# Tuning a minibinder against rubrerythrin

The target was rubrerythrin from Thermotogaceae.

Target sequence: MVSLGDLLSIALKIEASGYEFYSNLSRQHSDSLQKFFSDLAEQERQHQEIFRKLIEDDKKKNASLSNWIEEETAGYLKSLADVSIFPNIEKMKTNMTSQDALNFAIGVEKDSIIFYSELIPYIEEEKQIIKEIIAEEKRHLMDLLSIKL

Starting minibinder, 88 residues: NSEEEARMARLKRVAAELIKRFYRVLKLKYSDDPDAEIEIEQRQEGDEVVLYITVRAYGMITRHRVIITHEDGRVLIQAEKLSEVPAQ

Predicted structure:
């Protein structure tokens, strides 16, 4: 059975992957590009803290069994991650050129936007925080697509 | 029997909805590859309904299956990767 905590953990894994991509790109560049990627990495780190807090809050509520989402919906979201998200994240562990890392970062931003958007209807509290994260991920995507390496 | 038939009908209705959702999401994800192809095939395999998802994108062909089953009055959905190979 897939819980809301399990789905939030998937979101955390997506954000951790983004942090690694941006940190790697920052180390490979200097001047304005280094700062740009470092700032994006810091934003991904902040998103990780938000999802960690949501996971902790869910655990406290889950003691009362109030946080289960519909089993069909949870199964769909987990299957979406297995089919679409985790394969992309697993490829991050290979040696990458800066262009390959940028392309994977773009993929991670798309994954986060898609997954969090699918998650929103099933979040009762903190929807606004997740919507703000989605808006930031869309800005990241647009910025990344404008970069020439 | 009629109870078994009702369970299978429910699984098939869930499968039809999942096909729509997976197509929408995968089309969005691979929208920047104009040659991307997404194929989802539904099969009944015993007491289960299985979706076979094939994505050709970025020079790769990836295949997954999504297994939809009935257990203790609940519908369970699980996915597993079948293969990932370069496209020719």
């Amino acid at each position: 059975m897939v819980s809301l905590g399990d789905l939030l953990s998937i979101a955390l894994k997506i954000e951790a992957s983004g942090y690694e991509f941006y940190s790697n790109l920052s180390r490979q560049h200097s001047d304005s590009l280094q700062k740009f990627f470092s700032d994006l990495a810091e934003q991904e780190r902040q998103h990780q803290e938000i999802f960690r807090k949501l996971i902790e809050d869910d655990k406290k509520k889950n003691a009362s069994l109030s946080n289960w989402i519909e089993e069909e919906t949870a199964g769909y979201l987990k299957s979406l991650a297995d089919v679409s998200i985790f394969p992309n994240i697993e490829k991050m562990k290979t040696n990458m050129t800066s262009q390959d890392a940028l392309n994977f970062a773009i993929g991670v931003e798309k994954d986060s936007i898609i997954f969090y958007s699918e998650l929103i209807p099933y979040i009762e509290e903190e929807k606004q925080i997740i919507k703000e994260i989605i808006a930031e991920e869309k800005r990241h995507l647009m910025d990344l697509l404008s970069i020439k390496l | 029997n009629s109870e078994e038939e009702a369970r299978m009908a429910r699984l098939k209705r869930v499968a039809a909805e999942l096909i729509k959702r997976f197509y929408r999401v995968l089309k969005l994800k691979y929208s920047d590859d104009p040659d991307a192809e997404i194929e989802i095939e539904q099969r009944q395999e015993g007491d289960e309904v299985v979706l076979y998802i094939t994505v050709r994108a970025y020079g790769m062909i990836t295949r997954h299956r999504v297994i939809i089953t009935h257990e203790d009055g609940r519908v369970l959905i699980q996915a597993e990767k079948l293969s990932e190979v370069p496209a020719q």

Every structure and binding outcome here came from computational prediction, with nothing measured in the lab.

## Round 1: Arg21→Phe/Phe22→Trp

The binder mutations Arg21→Phe/Phe22→Trp had a strongly negative predicted effect. Both original residues sat on the binder's first helix against the target's Tyr76, with Phe22 also reaching its Ser79, Leu80 and Val83. The variant could not be placed reliably on the target. Tryptophan may have crowded that patch, or losing arginine may have mattered more. The starting design remained the baseline.

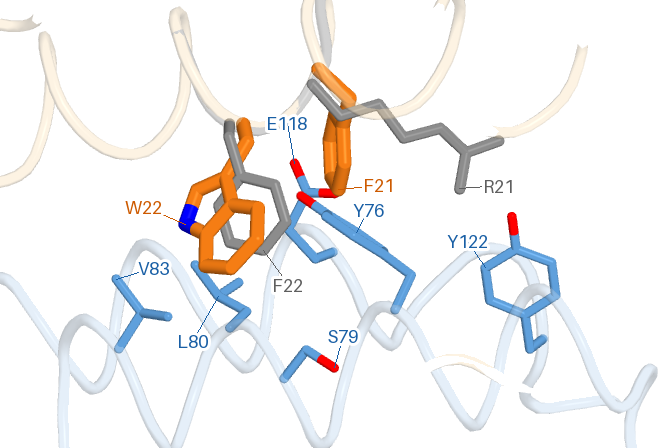
Arg21→Phe/Phe22→Trp laid onto the earlier pose near Tyr76, Leu80 and Val83, with old side chains gray, new ones orange and target residues blue. Here and below, any dashes link polar atoms that lie close in one sampled model; the text goes by what most predictions agree on, which may be fewer bonds.

## Round 2: Lys29→Met/Gln78→Pro

Predicted affinity was far lower with Lys29→Met/Gln78→Pro, and the pair was dropped. Lys29, on the first helix, had hydrogen-bonded to the target's Ser84 and formed a salt bridge with its Asp111, while Gln78 only grazed the target's Ser79. No convincing complex emerged. Methionine lacks lysine's charge, and proline could have distorted the binder's fourth strand, so either might have been responsible.

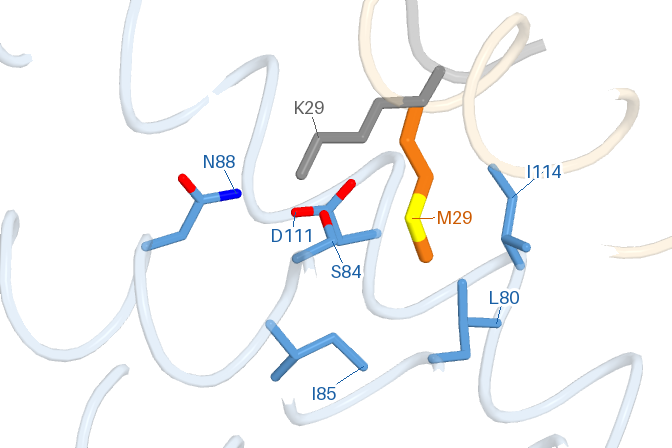
Lys29→Met beside the target's Ser84 and Asp111.

## Round 3: Ile77→Leu

Ile77→Leu left predicted affinity essentially unchanged and was not adopted. On the fourth strand, isoleucine had rested against the target's Glu72 and Gly75, whereas leucine touched only Gly75. Elsewhere, the binder's Arg21 gained a salt bridge to the target's Glu118. Position 77 seemed to accept either branched, nonpolar shape.

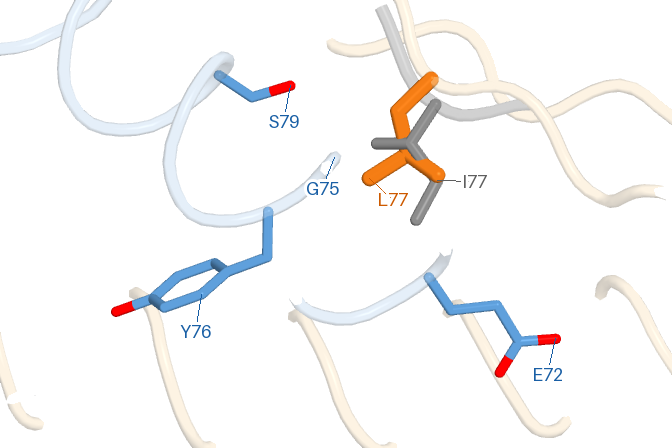
Ile77→Leu near the target's Glu72 and Gly75.

## Round 4: Arg10→Gly/Asp32→Asn

Arg10→Gly/Asp32→Asn was predicted to improve binding and became the baseline. Glycine gave up the first helix's salt bridge to the target's Glu72. In the loop after that helix, Asn32 replaced a salt bridge to the target's Lys110 with a hydrogen bond.

The backbone of binder Leu28 also picked up Lys110, and binder Lys29 and Ile53 settled against the target's Asp111 and Val83, respectively, although binder Arg74 stopped packing against target Glu71. A closer fit around the end of the helix may have outweighed the lost charge pairs, but neither mutation was tested alone.

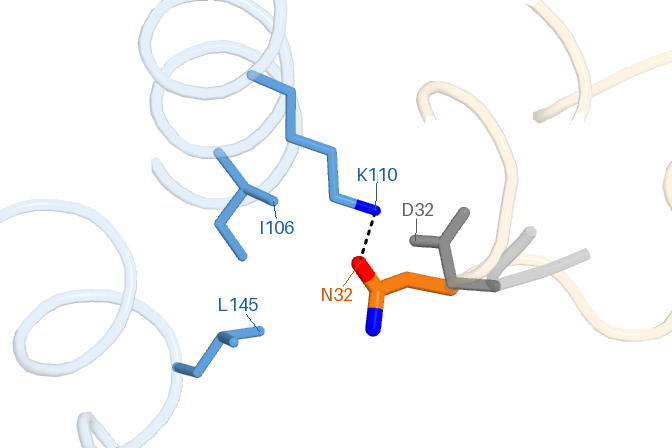
Asp32→Asn with the target's Ile106, Lys110 and Leu145.

## Round 5: Lys29→Leu/His64→Tyr

Lys29→Leu/His64→Tyr lowered predicted affinity sharply and was discarded. Leu29 leaned on the target's Ile114, abandoning lysine's bonds to Ser84 and Asp111. On the third strand, Tyr64 stayed against the target's Val83 but lost histidine's hydrogen bond to the backbone of target Asp82.

The binder shifted, pulling its Phe22 off Val83 and breaking the hydrogen bonds from its Leu28 and Ser31 to the target's Lys110. The new hydrophobic contact apparently could not replace the polar ones.

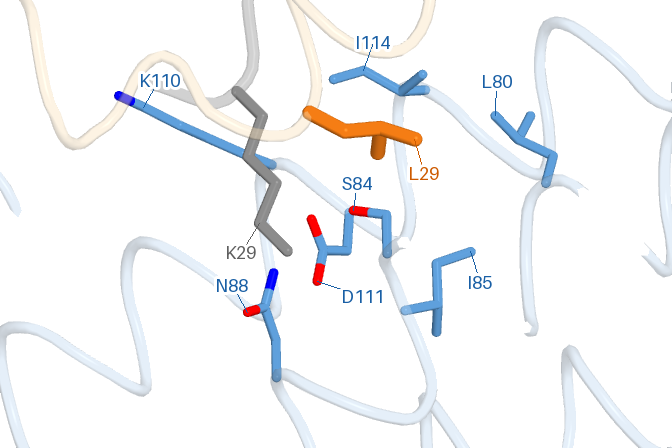
Lys29→Leu among the target's Ser84, Asp111 and Ile114.

## Round 6: Lys29→Arg

With Lys29→Arg alone, predicted affinity was higher, and the baseline took on the mutation. Arginine lost the hydrogen bonds to the target's Ser84, but preserved the salt bridge to Asp111 and added packing against Gly107. Binder Arg74 also regained its packing on target Glu71. Arginine's broad, flat tip plausibly covered the surface exposed at the glycine while still supplying a positive charge.

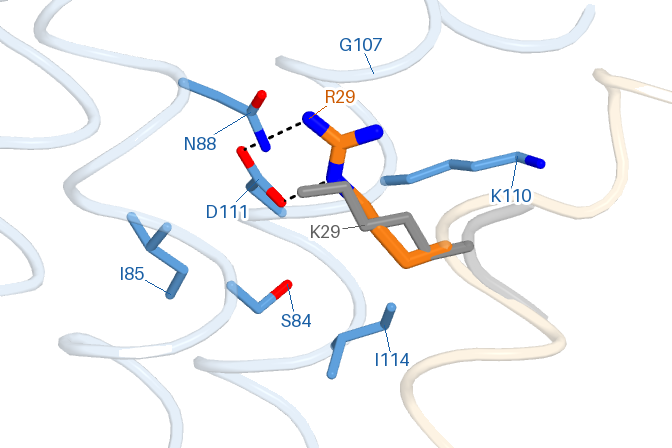
Lys29→Arg near the target's Ser84, Gly107 and Asp111.

## Round 7: Val14→His/Arg29→Tyr

The predicted effect of Val14→His/Arg29→Tyr was severely negative, so the baseline stood. Val14, on the first helix, had touched the target's Glu72, and Arg29 had paired with its Asp111. The variant found no dependable binding position. Losing the salt bridge was a likely cause, though this round could not exclude harm from the bulkier histidine.

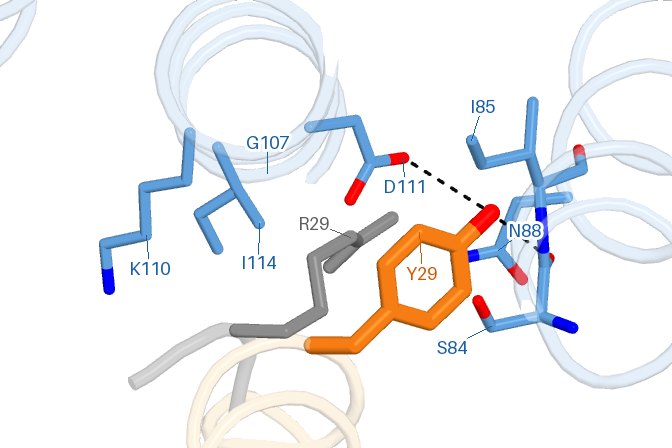
Arg29→Tyr facing the target's Gly107 and Asp111.

## Round 8: Arg21→Tyr

Arg21→Tyr was predicted to impair binding greatly and was set aside. Arginine had lain against the target's Tyr76, and with tyrosine in its place the modelled complex became uncertain. That contact alone did not explain so large a loss. As in round 1, a rigid ring may have been a poor substitute for a flexible, positive side chain near the target's Glu118.

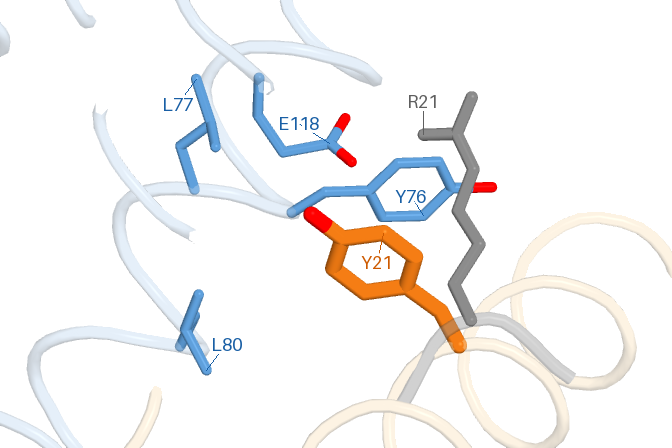
Arg21→Tyr next to the target's Tyr76 and Glu118.

## Round 9: Arg29→Tyr

On its own, Arg29→Tyr gave much lower predicted affinity and was rejected. Arginine's contacts with the target's Gly107 and Asp111 gave way to no trustworthy arrangement at all. This mutation was therefore enough to reproduce the loss in round 7. Tyrosine offered bulk and a hydroxyl, but the aspartate seemed to need a charged partner.

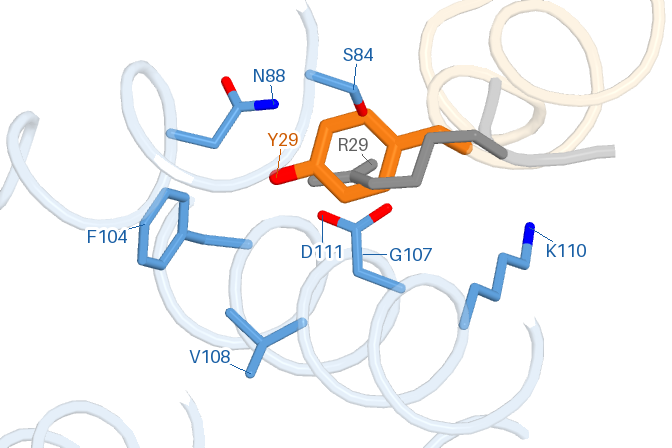
Arg29→Tyr with the target's Asn88, Gly107 and Asp111.

## Round 10: Gly10→Arg/Leu18→Tyr

Gly10→Arg/Leu18→Tyr had a positive predicted effect and became the new baseline. The restored Arg10 made no lasting target contact. Further along the first helix, Leu18 had touched only the target's Tyr76. Tyr18 kept that contact while also packing against and hydrogen-bonding to target Glu72.

On the fourth strand, Val75 met Glu72, the Ala79 backbone bonded to target Ser79, and Lys81 formed a salt bridge with target Glu90. Meanwhile, binder Val14 and Ile77 left Glu72, and binder Arg74 lost its packing on target Glu71. Tyrosine's ring and hydroxyl offered an appealing explanation, but arginine could also have helped by steadying the helix.

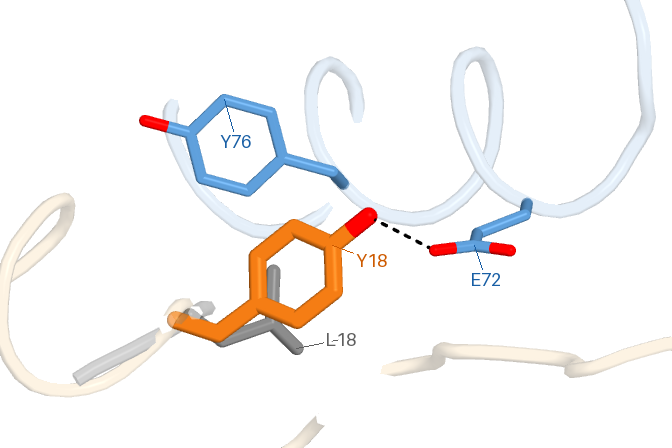
Leu18→Tyr alongside the target's Glu72 and Tyr76.

## Round 11: Tyr18→His/Tyr30→Glu

Predicted affinity fell steeply with Tyr18→His/Tyr30→Glu, and neither mutation was kept. His18 still bonded to the target's Glu72 and touched its Tyr76, but no longer packed against Glu72. At the helix's end, Glu30 lost tyrosine's hydrogen bond to target Asn88.

Binder Arg29 bonded to Asn88 instead, but the fourth strand lost its hydrogen bond to target Ser79 and its salt bridge to target Glu90. The smaller ring, the extra negative charge near an acidic surface, or both may have unsettled the fit.

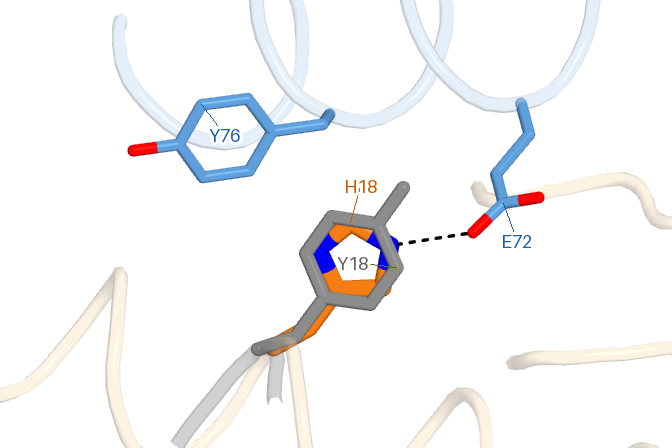
Tyr18→His by the target's Glu72 and Tyr76.

## Round 12: Val25→Ile/Leu28→Asn

Val25→Ile/Leu28→Asn, both on the first helix, was predicted to impair binding and went no further. Ile25 touched the target's Leu80 and Ile114 as valine had, and Asn28 retained the backbone hydrogen bond to its Lys110. Binder Arg29 even gained a bond to the backbone of target Gly107. The contacts left this decline unexplained.

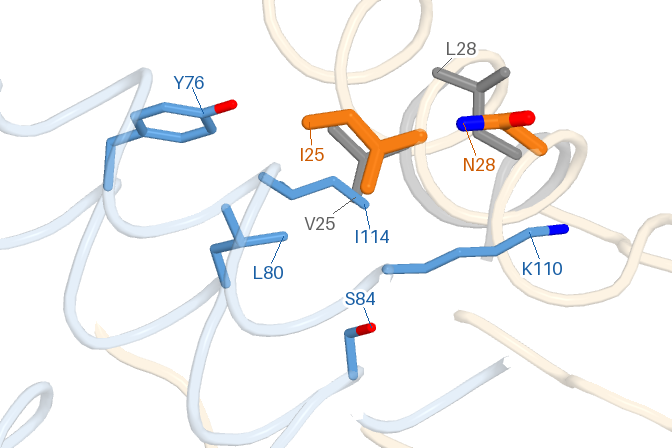
Val25→Ile/Leu28→Asn near the target's Leu80, Lys110 and Ile114.

## Round 13: Arg29→Leu

Arg29→Leu carried a large negative predicted effect, leaving the baseline in place. Arginine had reached across the target's Asn88, Gly107 and Asp111, whereas the leucine variant had no credible docked structure. Every uncharged replacement at this position had fared badly, alone or in a pair, which pointed to the salt bridge with Asp111 as an anchor.

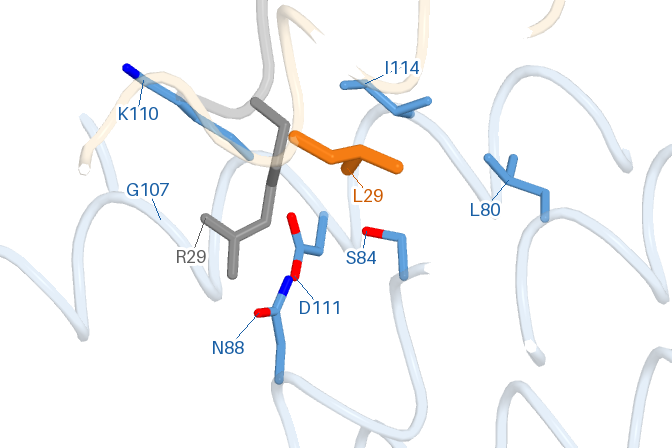
Arg29→Leu amid the target's Asn88, Gly107 and Asp111.

## Round 14: Tyr18→Arg/His64→Trp

For Tyr18→Arg/His64→Trp, predicted affinity was far lower, and the pair was abandoned. Tyr18 had engaged the target's Glu72 and Tyr76, while His64 had bonded to its Asp82 backbone and touched Val83. The variant's placement was too uncertain to read. A larger ring at 64 may have fitted poorly, as in round 5, but both rounds included another mutation.

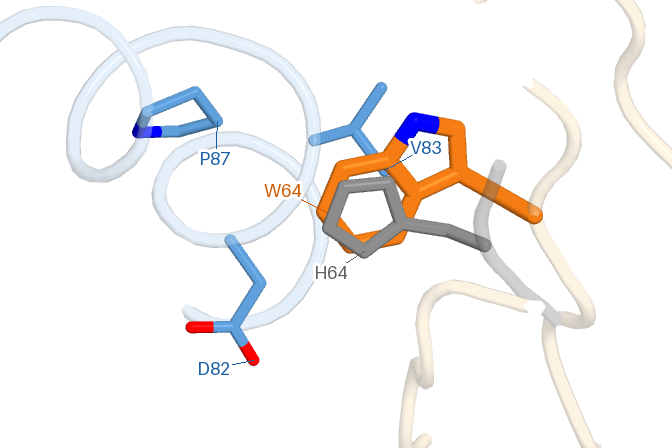
His64→Trp beside the target's Asp82, Val83 and Pro87.

## Round 15: Tyr30→Arg/Glu84→Asn

Tyr30→Arg/Glu84→Asn was predicted to impair binding badly and was not carried forward. Tyr30 had hydrogen-bonded to the target's Asn88. Glu84, on the fourth strand, had formed a salt bridge with target Lys91 despite lying near the like-charged Glu90. No reliable complex was predicted. Any relief from that repulsion was apparently outweighed by losing the salt bridge, the tyrosine or both.

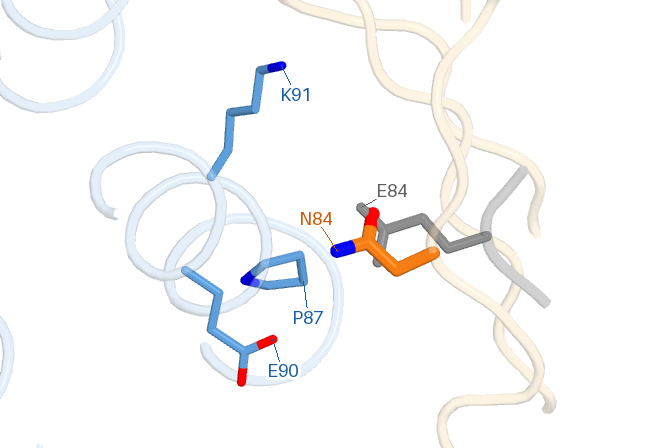
Glu84→Asn near the target's Glu90 and Lys91.

## Round 16: Arg74→Gly/Leu76→Arg

The predicted effect of Arg74→Gly/Leu76→Arg was roughly neutral, and the baseline stayed. Both fourth-strand residues had contacted the target's Glu71, Arg74 through a salt bridge and Leu76 through packing. Neither replacement held a target contact, suggesting that this edge of the interface contributed little.

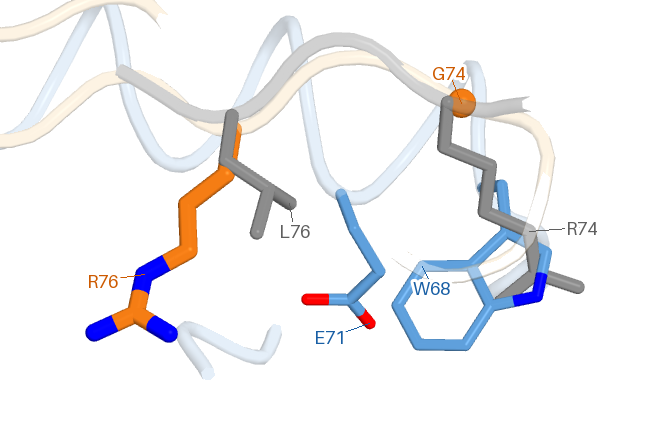
Arg74→Gly/Leu76→Arg near the target's Trp68 and Glu71.

## Round 17: Arg21→Asp/Asn32→Leu

Arg21→Asp/Asn32→Leu led to much lower predicted affinity and was dropped. Asp21 still touched the target's Tyr76 but reversed the charge near its Glu118. Leu32 traded the hydrogen bond to target Lys110 for packing against Ile106. Repulsion and the missing polar contact were both plausible causes.

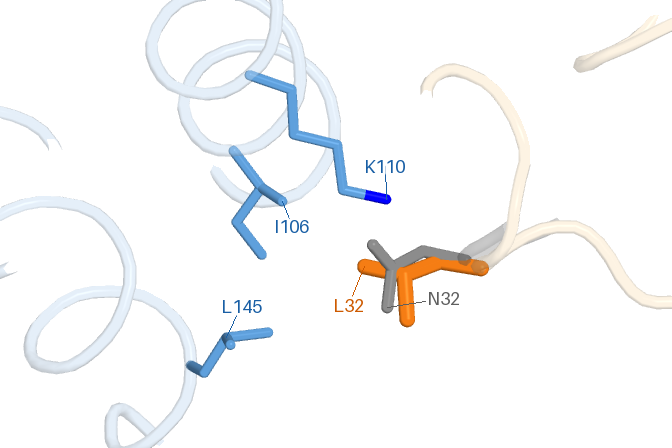
Asn32→Leu with the target's Ile106, Lys110 and Leu145.

## What the target wants from a binder

The best design was the round 10 baseline, whose predicted binding was far better than the starting design's, with a confidently modelled interface. It carried Leu18→Tyr/Lys29→Arg/Asp32→Asn, position 10 having returned to arginine.

Final sequence: NSEEEARMARLKRVAAEYIKRFYRVLKLRYSNDPDAEIEIEQRQEGDEVVLYITVRAYGMITRHRVIITHEDGRVLIQAEKLSEVPAQ

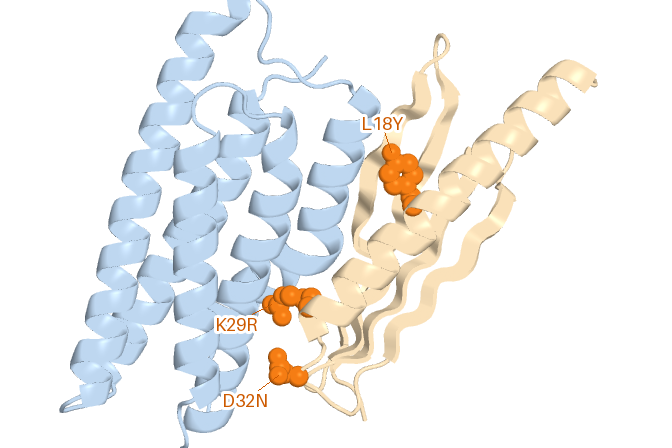
The final complex, with the target pale blue, the binder pale orange and side chains that differ from the start as orange spheres.

The predictions most clearly favored a long, positive side chain at binder position 29, facing the target's Asp111, with arginine ahead of lysine. They also favored keeping Arg21 against the target's Tyr76. Tyr18 by the target's Glu72 and a polar Asn32 by its Lys110 belonged to improved designs, though neither was tested alone.

Binder Phe22, Val25, Leu26 and Ile53 supplied nonpolar cover for the target's Tyr76, Leu80, Val83 and Ile114. Around them, binder Tyr30, His64, Lys81 and Glu84 made polar contacts with the target's Asn88, Asp82, Glu90 and Lys91, respectively. Binder positions 74, 76 and 77 tolerated the changes tried.

The predictions argued against an uncharged residue at 29 or an aromatic ring at 21. More tentatively, because the evidence came from paired mutations, they discouraged larger rings at 22 and 64, a charge at 30, and swapping polar contacts for hydrophobic ones.